# A Helical Minibinder for a Bacterial HEPN Domain-Containing Protein

The target is a HEPN domain-containing protein from Bacteria.

Target sequence: MKGYITKAKEKLHASGVLLRSGDYEDAVSRAYYVAFHAARAVLLTDGLVASTHQGVVNLFGLHFVRTGRFDKKFGRFLTNLKDERENSDYEIYTAIDKAVAKHAVQEAREFLKAVENYLKPFLQGG

Starting binder: DRRRRRLLSEDWDYLAWFFKYFAAYDPELYRLFEEFMEKLGDPENAEEFIRAFMSLFDELFYIWIESDFENDEEFDRELARALREFLNQ

In silico complex, binder last:
């Protein structure tokens, strides 16, 4: 749980650096991994693990978004970030512009903040 | 056989974790899932059915997520339909 949050914070820092340097595709990729690692930490609070990226998205959506434990925008953030990373990986001529990358990094920041607030009672005493 | 059961255990665990939600929320749907798992009790037959179901299952999730998590009832109905289809094979 703490390990995933540590990784998420490192990826968020990296995404900001990449955004400022104009490396927009890499910034989006890092932004996705912020949300991905943060979501995995949340899944662990219910003892849930998924071995695939889609599995993480599906379990988070059903157990945490549909139940109202997280606002549905965070399920959308996770899905959009996953799709943007996958499109970037497979489309050489599809450029990620600054506006898209900036938005992705901001979504990842909001996602991580929401996850950190959710995890406070699970990390107390640590 | 034990190697096959180990390879299937990740899909089995994932399905059990996913459907855990429905045990309280929609017990009728959960009972369909329990029947599906019982039918898959033979590991040699389960692998093909699990792969086919997982493919259909991910597609249903994609549609539900694309609806911005608004169509819960439709998702549940389509999931039950998929389970019934596999039970009738």
């Amino acid at each position: 749980m703490k390990g995933y949050i540590t990784k998420a914070k490192e990826k968020l820092h990296a995404s900001g650096v990449l955004l400022r340097s104009g490396d927009y595709e890499d910034a989006v990729s890092r932004a996705y991994y912020v949300a991905f690692h943060a979501a995995r930490a949340v899944l662990l609070t219910d003892g849930l693990v998924a071995s695939t990226h889609q599995g993480v998205v599906n379990l988070f959506g059903l157990h945490f978004v549909r139940t109202g434990r997280f606002d549905k925008k965070f399920g959308r953030f996770l899905t959009n970030l996953k799709d943007e990373r996958e499109n970037s990986d497979y489309e050489i001529y599809t450029a990620i512009d600054k506006a898209v990358a900036k938005h992705a990094v901001q979504e990842a920041r909001e996602f991580l903040k929401a996850v950190e607030n959710y995890l406070k009672p699970f990390l107390q005493g640590g | 056989d034990r190697r096959r059961r180990r390879l299937l255990s990740e899909d089995w665990d994932y399905l059990a974790w996913f459907f855990k939600y429905f045990a309280a929320y929609d017990p009728e749907l959960y009972r369909l899932f329990e029947e599906f798992m019982e039918k898959l009790g033979d590991p040699e037959n389960a692998e093909e059915f699990i792969r086919a179901f997982m493919s259909l299952f991910d597609e249903l999730f994609y549609i539900w997520i694309e609806s911005d998590f608004e169509n819960d009832e439709e998702f549940d109905r389509e999931l039950a339909r998929a389970l019934r289809e596999f039970l009738n094979q």

Structures and outcomes alike are computed: each result below is a predicted change in binding, not a measured one.

## Trial 1: methionine in place of Phe61

The substitution is methionine in place of Phe61, on the binder's third helix. In the starting design, the first reference, Phe61 packs against the target's Asn58.

The variant is predicted to bind more tightly and becomes the reference. Met61 keeps the contact with the target's Asn58, while the neighbouring binder residue Asp58 loses its hydrogen bond to that same asparagine. The contacts do not explain the gain; they show only that a flexible, nonpolar side chain can replace the ring here.

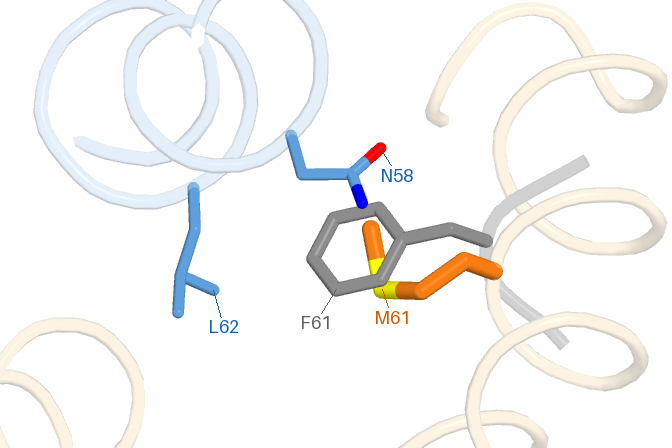
Methionine in place of binder Phe61, near the target's Asn58 and Leu62; the old side chain is gray, the new one orange and the target's residues blue. Each close-up shows one of several predicted models, with close polar atoms joined by dashes; some don't hold up in repeat predictions, and the text doesn't count them.

## Trial 2: glutamine in place of Tyr14, phenylalanine in place of Trp64

Two substitutions come together: glutamine in place of Tyr14 on helix 1, and phenylalanine in place of Trp64 on helix 3. Tyr14 packs on the target's Leu59 and hydrogen-bonds to its Asn58. Trp64 lies against the target's Gly61, Leu62 and Arg66.

By the model, this variant is far less likely to bind, and the reference stands. The prediction gives no dependable placement, so new contacts cannot be read. Both changes remove aromatic surface, a plausible cause, but the pair does not show which matters.

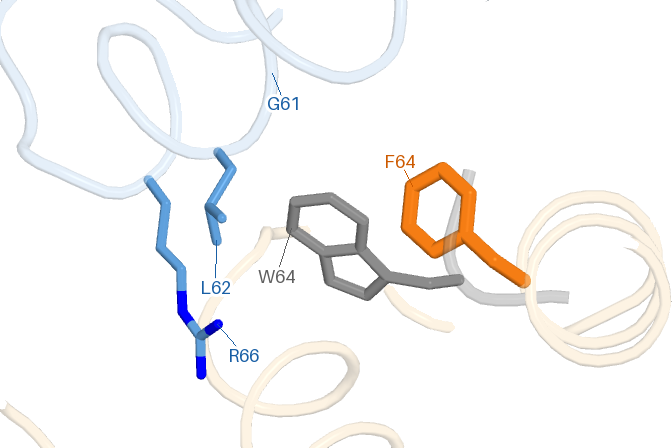
Phenylalanine in place of binder Trp64, with the variant laid onto the earlier design's pose, near the target's Gly61, Leu62 and Arg66.

## Trial 3: serine in place of Trp17, leucine in place of Ile65

Serine in place of Trp17 (helix 1) is paired with leucine in place of Ile65 (helix 3). Trp17 packs on the target's Leu48 and Val49, and its backbone hydrogen-bonds to His63. Ile65 packs on the target's Thr79.

The pair is expected to enhance affinity and is carried forward. Ser17 keeps the backbone bond to the target's His63 without the large ring. Leu65 now packs on the target's Gly75, and its backbone bonds to Arg76. Binder Phe57 also gains contact with the target's Asn58 and Leu62, though Trp64 loses its contacts with Gly61 and Leu62. The new contacts around helix 3 may outweigh those lost, but the two substitutions are not separated.

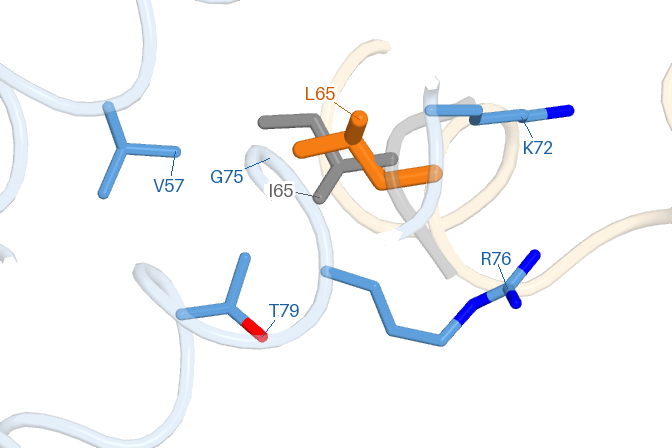
Leucine in place of binder Ile65, with the old binder laid onto the new pose, near the target's Val57, Lys72, Gly75, Arg76 and Thr79.

## Trial 4: tyrosine in place of Phe18, glutamine in place of Phe75

Here tyrosine replaces Phe18 on helix 1 and glutamine replaces Phe75 on helix 4. Phe18 sits against the target's Leu59 and Leu62; Phe75 packs on its Arg66.

The result is expected to be a weaker binder, so the reference is unchanged. Tyr18 holds on to the target's Leu62 but not Leu59, and Gln75 finds no lasting partner. A polar hydroxyl is probably a poor match for the leucines, and glutamine lacks the ring that lay against the arginine. Either change could be responsible.

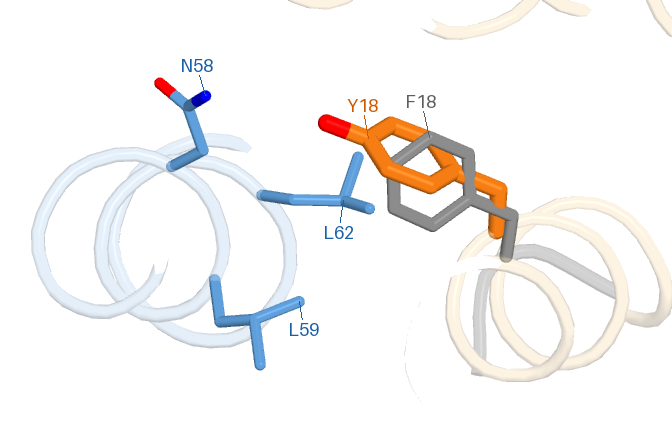
Tyrosine in place of binder Phe18, near the target's Asn58, Leu59 and Leu62.

## Trial 5: alanine in place of Ser17, methionine in place of Phe57

Alanine in place of Ser17 joins methionine in place of Phe57 on helix 3. Ser17 offers a backbone hydrogen bond to the target's His63, and Phe57 packs on Asn58 and Leu62.

Affinity is expected to be greatly reduced, and the pair is set aside. The modelled placement is too uncertain to read contacts from. Methionine lacks the aromatic face of Phe57, and alanine lacks serine's hydroxyl; either loss may contribute. The methionine accepted at position 61 is evidently no guide to its neighbours.

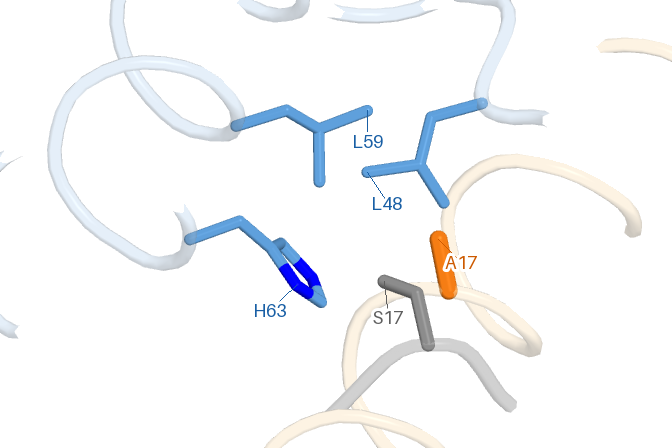
Alanine in place of binder Ser17, near the target's Leu48, Leu59 and His63.

## Trial 6: methionine in place of Tyr21, tryptophan in place of Ser67

Methionine in place of Tyr21 (helix 1) comes with tryptophan in place of Ser67, in the loop after helix 3. Tyr21 packs on the target's Leu62, Arg66 and Thr67 and hydrogen-bonds to Arg66. Ser67 bonds to the target's Lys72 through both backbone and side chain, and to Arg76 through its backbone.

This variant is predicted to bind much more weakly; the reference remains. No trustworthy pose shows where the new side chains go. Both substitutions remove a hydroxyl from a polar, positively charged neighbourhood, which may be part of the cause, but their effects cannot be divided.

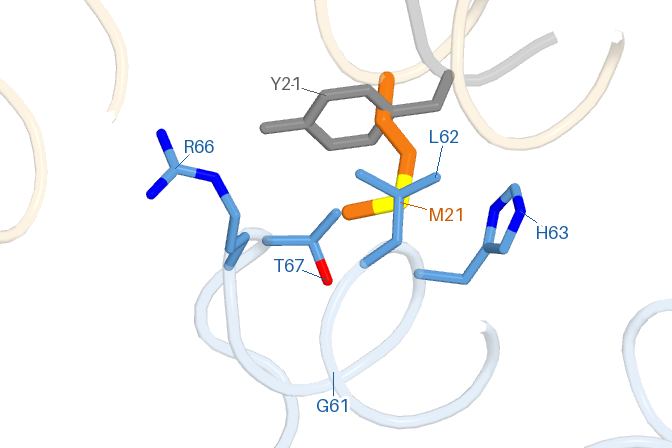
Methionine in place of binder Tyr21, with the variant laid onto the earlier design's pose, near the target's Gly61, Leu62, His63, Arg66 and Thr67.

## Trial 7: phenylalanine in place of Leu65, valine in place of Phe75

The substitutions are phenylalanine in place of Leu65 and valine in place of Phe75. Leu65 packs on the target's Gly75, with a backbone hydrogen bond to Arg76; Phe75 packs on the target's Arg66.

The model makes this a far weaker binder, and it is not adopted. Its contacts cannot be assigned reliably. Phenylalanine may be too bulky where leucine fits, while valine gives up the ring facing the arginine. The trial does not isolate either effect.

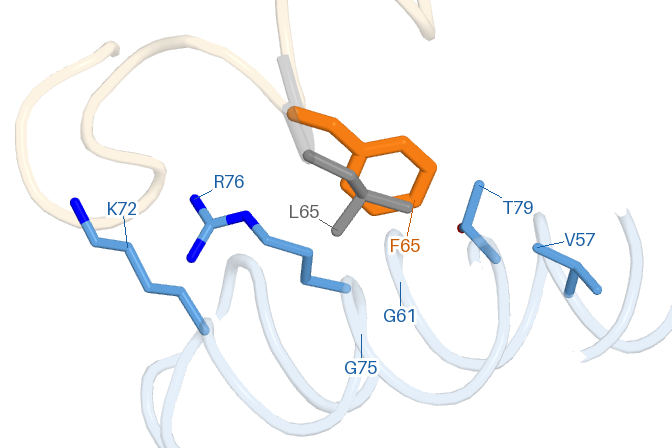
Phenylalanine in place of binder Leu65, near the target's Val57, Gly61, Lys72, Gly75, Arg76 and Thr79.

## Trial 8: leucine in place of Phe57, proline in place of Asp68

Leucine in place of Phe57 is combined with proline in place of Asp68, in the loop after helix 3. Phe57 packs on the target's Asn58 and Leu62; the backbone of Asp68 hydrogen-bonds to Lys72.

A large loss of affinity is expected, and the reference is retained. The interface is not modelled clearly enough to list new contacts. Leucine is smaller and not aromatic, and proline removes a negative charge near the target's lysine. Both are reasonable suspects, neither one singled out.

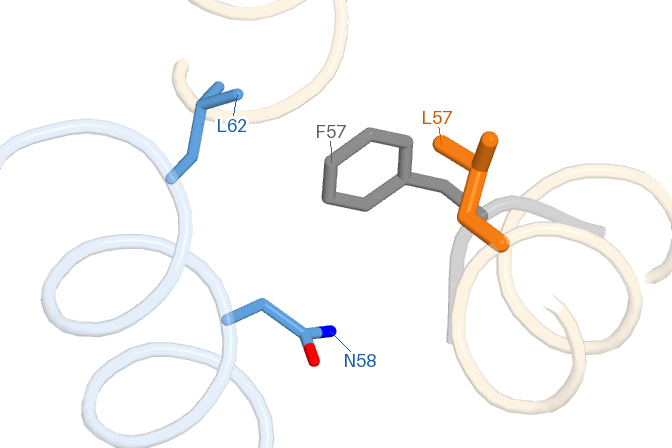
Leucine in place of binder Phe57, near the target's Asn58 and Leu62.

## Trial 9: glutamine in place of Tyr14

Glutamine in place of Tyr14 is now tried alone. Tyr14 packs on the target's Gly55 and Leu59 and hydrogen-bonds to Asn58.

The variant is more likely to bind, by the model, and becomes the reference. Gln14 keeps the hydrogen bond to the target's Asn58 but not the packing. Elsewhere, binder Glu10 gains a hydrogen bond to the target's Ser51, and Asp68 a salt bridge with Arg76, while Tyr21 loses its bond to Arg66. A polar side chain probably suits the asparagine well enough without a ring. Glutamine 14 is therefore not harmful in this setting, which turns suspicion for trial 2 towards Phe64.

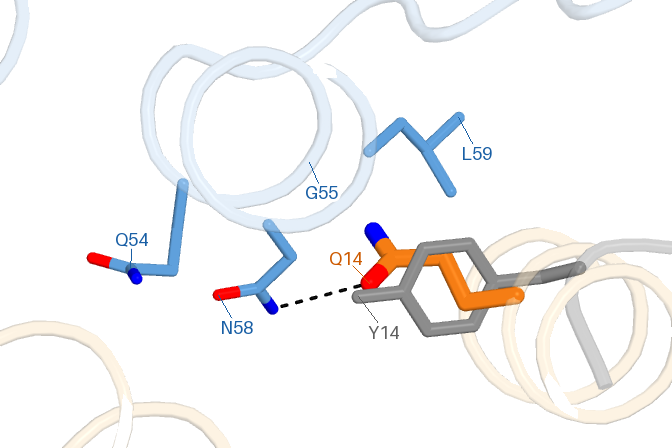
Glutamine in place of binder Tyr14, near the target's Gln54, Gly55, Asn58 and Leu59.

## Trial 10: glutamate in place of Leu7, aspartate in place of Ser67

Glutamate replaces Leu7, in the loop before helix 1, and aspartate replaces Ser67. Leu7 has no lasting contact with the target. The backbone of Ser67 hydrogen-bonds to the target's Lys72 and Arg76.

The pair is predicted to bind more tightly and is carried forward. Asp67 forms salt bridges with the target's Lys72 and Arg76, whereas Glu7 still touches nothing steadily. Opposite charges offer a likely reason for the gain at position 67, although the trial does not separate the two changes.

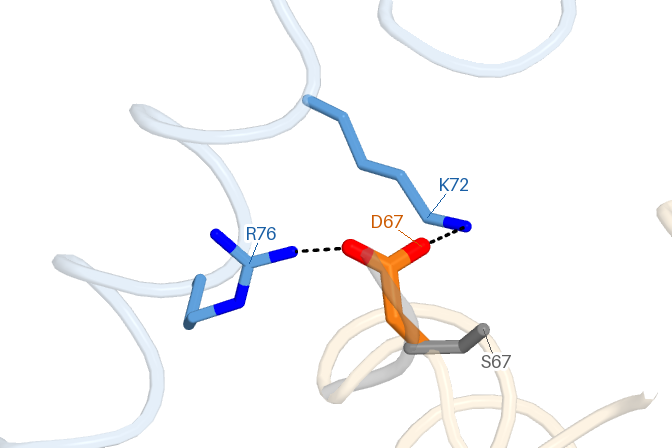
Aspartate in place of binder Ser67, near the target's Lys72 and Arg76.

## Trial 11: tryptophan in place of Asp67

Position 67 is changed alone, with tryptophan in place of Asp67. The aspartate packs on the target's Lys72 and forms salt bridges with Lys72 and Arg76.

The variant is expected to be a far weaker binder, and Asp67 stays. Trp67 retains only a backbone hydrogen bond to the target's Lys72. At the other end of the interface, binder Glu10 loses contacts with Ala50, Ser51 and Thr52. Replacing a negative charge with a large neutral ring beside two positive residues is the likely reason.

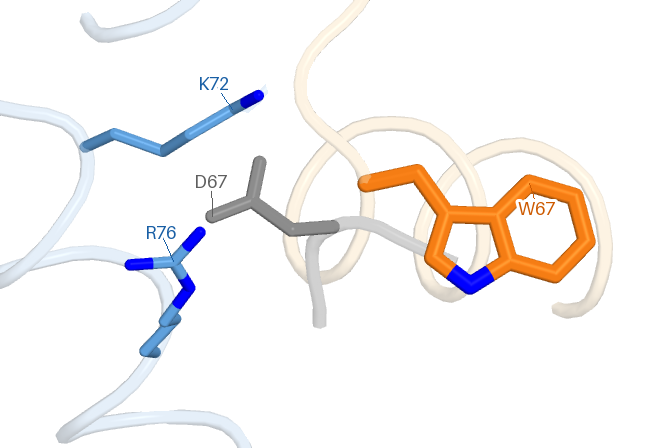
Tryptophan in place of binder Asp67, near the target's Lys72 and Arg76.

## Trial 12: tyrosine in place of Phe22, serine in place of Pro27

Tyrosine in place of Phe22 (helix 1) is paired with serine in place of Pro27 (helix 2). Neither original residue has a steady contact with the target.

The pair is expected to reduce affinity and is not kept. Tyr22 only grazes the target's Leu62 and Arg66, and Ser27 reaches nothing. Meanwhile, binder Ser17 stops packing on the target's His63, and Glu66 loses its hydrogen bond to Thr79. These losses may explain the result, but some contacts are gained too, and neither substitution can be blamed alone.

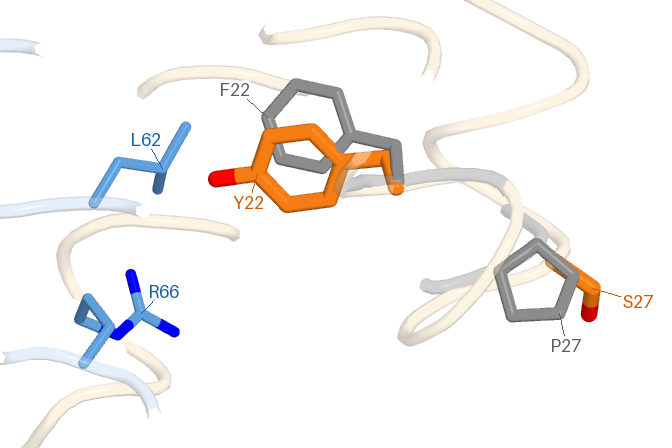
Tyrosine in place of binder Phe22 and serine in place of Pro27, near the target's Leu62 and Arg66.

## Trial 13: phenylalanine in place of Trp64

Phenylalanine in place of Trp64 is tested by itself. Trp64 now packs on the target's Val65, Arg66 and Lys72, with a backbone hydrogen bond to Lys72.

By the model, the variant is much less likely to bind, and Trp64 is retained. The new side chain has no reliable modelled position. Phenylalanine is aromatic but smaller, so it probably covers less of this mixed nonpolar and positive surface.

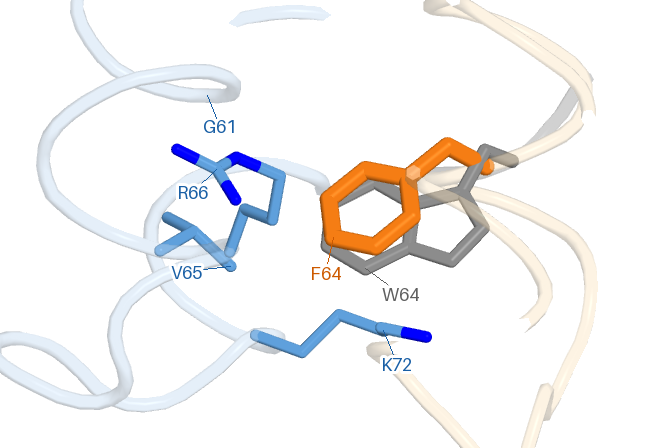
Phenylalanine in place of binder Trp64, near the target's Gly61, Val65, Arg66 and Lys72.

## Trial 14: phenylalanine in place of Tyr21, tyrosine in place of Phe22

The substitutions are phenylalanine in place of Tyr21 and tyrosine in place of Phe22. Tyr21 packs on the target's Leu62 and Thr67 and hydrogen-bonds to Arg66; Phe22 has no steady contact.

Predicted binding is about the same, and the reference is left as it was. Phe21 loses the hydrogen bond but packs on the target's Leu62, Arg66 and Thr67, and Tyr22 now reaches Leu62. Binder Asp72 trades its salt bridge with Lys72 for one with Arg66. Gains and losses probably offset each other.

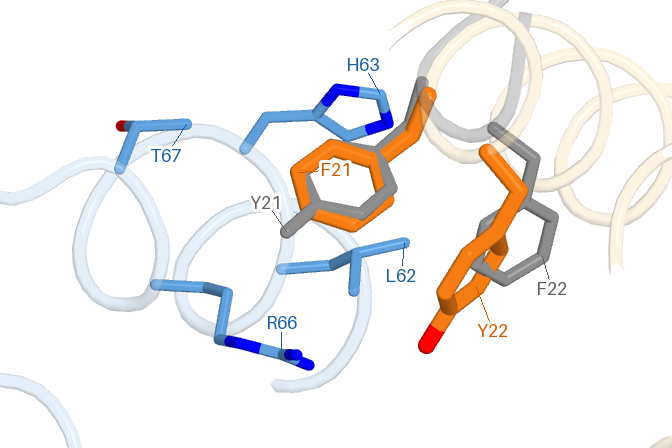
Phenylalanine in place of binder Tyr21 and tyrosine in place of Phe22, near the target's Leu62, His63, Arg66 and Thr67.

## Trial 15: isoleucine in place of Leu8, proline in place of Asp72

Isoleucine replaces Leu8 on helix 1, and proline replaces Asp72 on helix 4. Leu8 has no steady target contact; Asp72 forms a salt bridge with the target's Lys72.

The pair is predicted to bind far more weakly and is dropped. Pro72 packs on the target's Arg66 and bonds to it through its backbone, but the salt bridge is gone. Binder Gln14 also loses its contacts with Gly55. Loss of the negative charge is a likely contributor, though Ile8 was changed too.

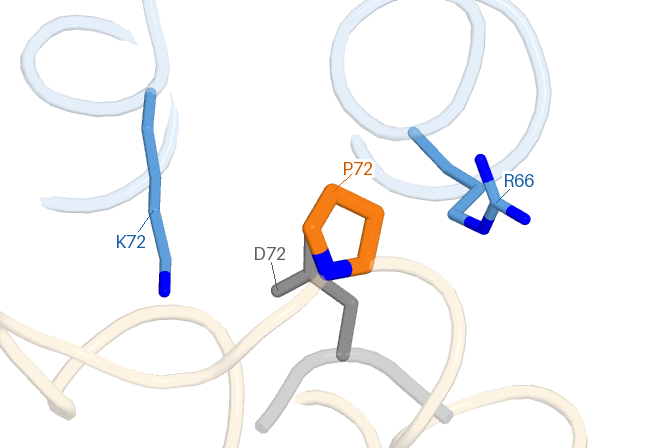
Proline in place of binder Asp72, near the target's Arg66 and Lys72.

## Trial 16: tyrosine in place of Glu10

Tyrosine in place of Glu10, on helix 1, is a single substitution. Glu10 packs on the target's Ala50 and hydrogen-bonds to Ser51 and Thr52.

Affinity is expected to fall sharply, so Glu10 remains. Tyr10 makes only slight contact with the target's Ser51, and binder Gln14 loses its contacts with Gly55. The likely reason is that tyrosine, bulkier and uncharged, does not replace glutamate's hydrogen bonds to this polar loop.

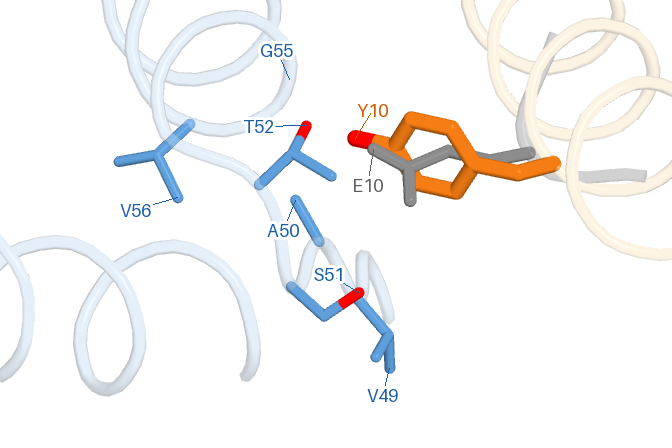
Tyrosine in place of binder Glu10, near the target's Val49, Ala50, Ser51, Thr52, Gly55 and Val56.

## The best design and what this target wants

The best design is the one reached in trial 10, predicted to bind far more tightly than the starting design. It carries Glu7, Gln14, Ser17, Met61, Leu65 and Asp67.

Final binder: DRRRRRELSEDWDQLASFFKYFAAYDPELYRLFEEFMEKLGDPENAEEFIRAFMSLFDELMYIWLEDDFENDEEFDRELARALREFLNQ

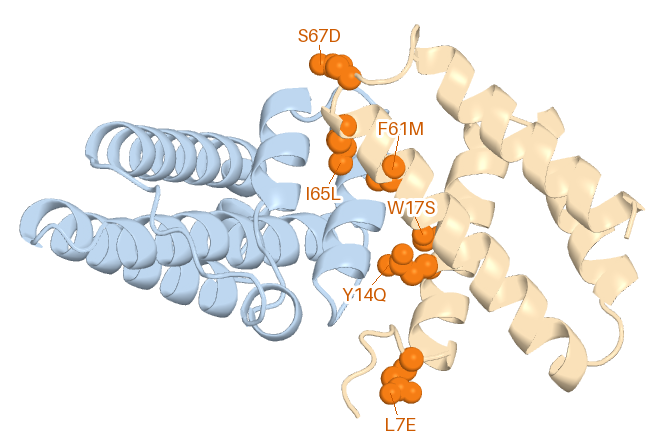
The whole final complex, with the target pale blue, the binder pale orange and the side chains that differ from the start shown as orange spheres.

The predictions favor a binder that combines nonpolar and aromatic packing with well-placed negative charge. Trp64 has the clearest case among the aromatics: even phenylalanine alone is predicted to be much worse. Phe57 packs on the target's Asn58 and Leu62, and both replacements fail, though always alongside another change. Phe18 and Phe75 also seem best left aromatic and nonpolar, with the same doubt. At position 21 an aromatic ring appears to matter more than the hydroxyl, since phenylalanine is tolerated in a paired trial.

Near the target's Lys72 and Arg76, the binder wants acid. Asp67 is well supported against tryptophan, and Asp72 probably helps too. Glu10 suits the polar loop at Ser51 and Thr52, where tyrosine does not.

Smaller or more flexible side chains serve elsewhere: Gln14 beside the target's Asn58, Met61 on helix 3 and, less certainly because they arrived together, Ser17 by His63 and Leu65 by Gly75. What to avoid is trimming Trp64, putting bulky neutral rings where acids meet the target, and assuming that a substitution accepted at one position will suit the next.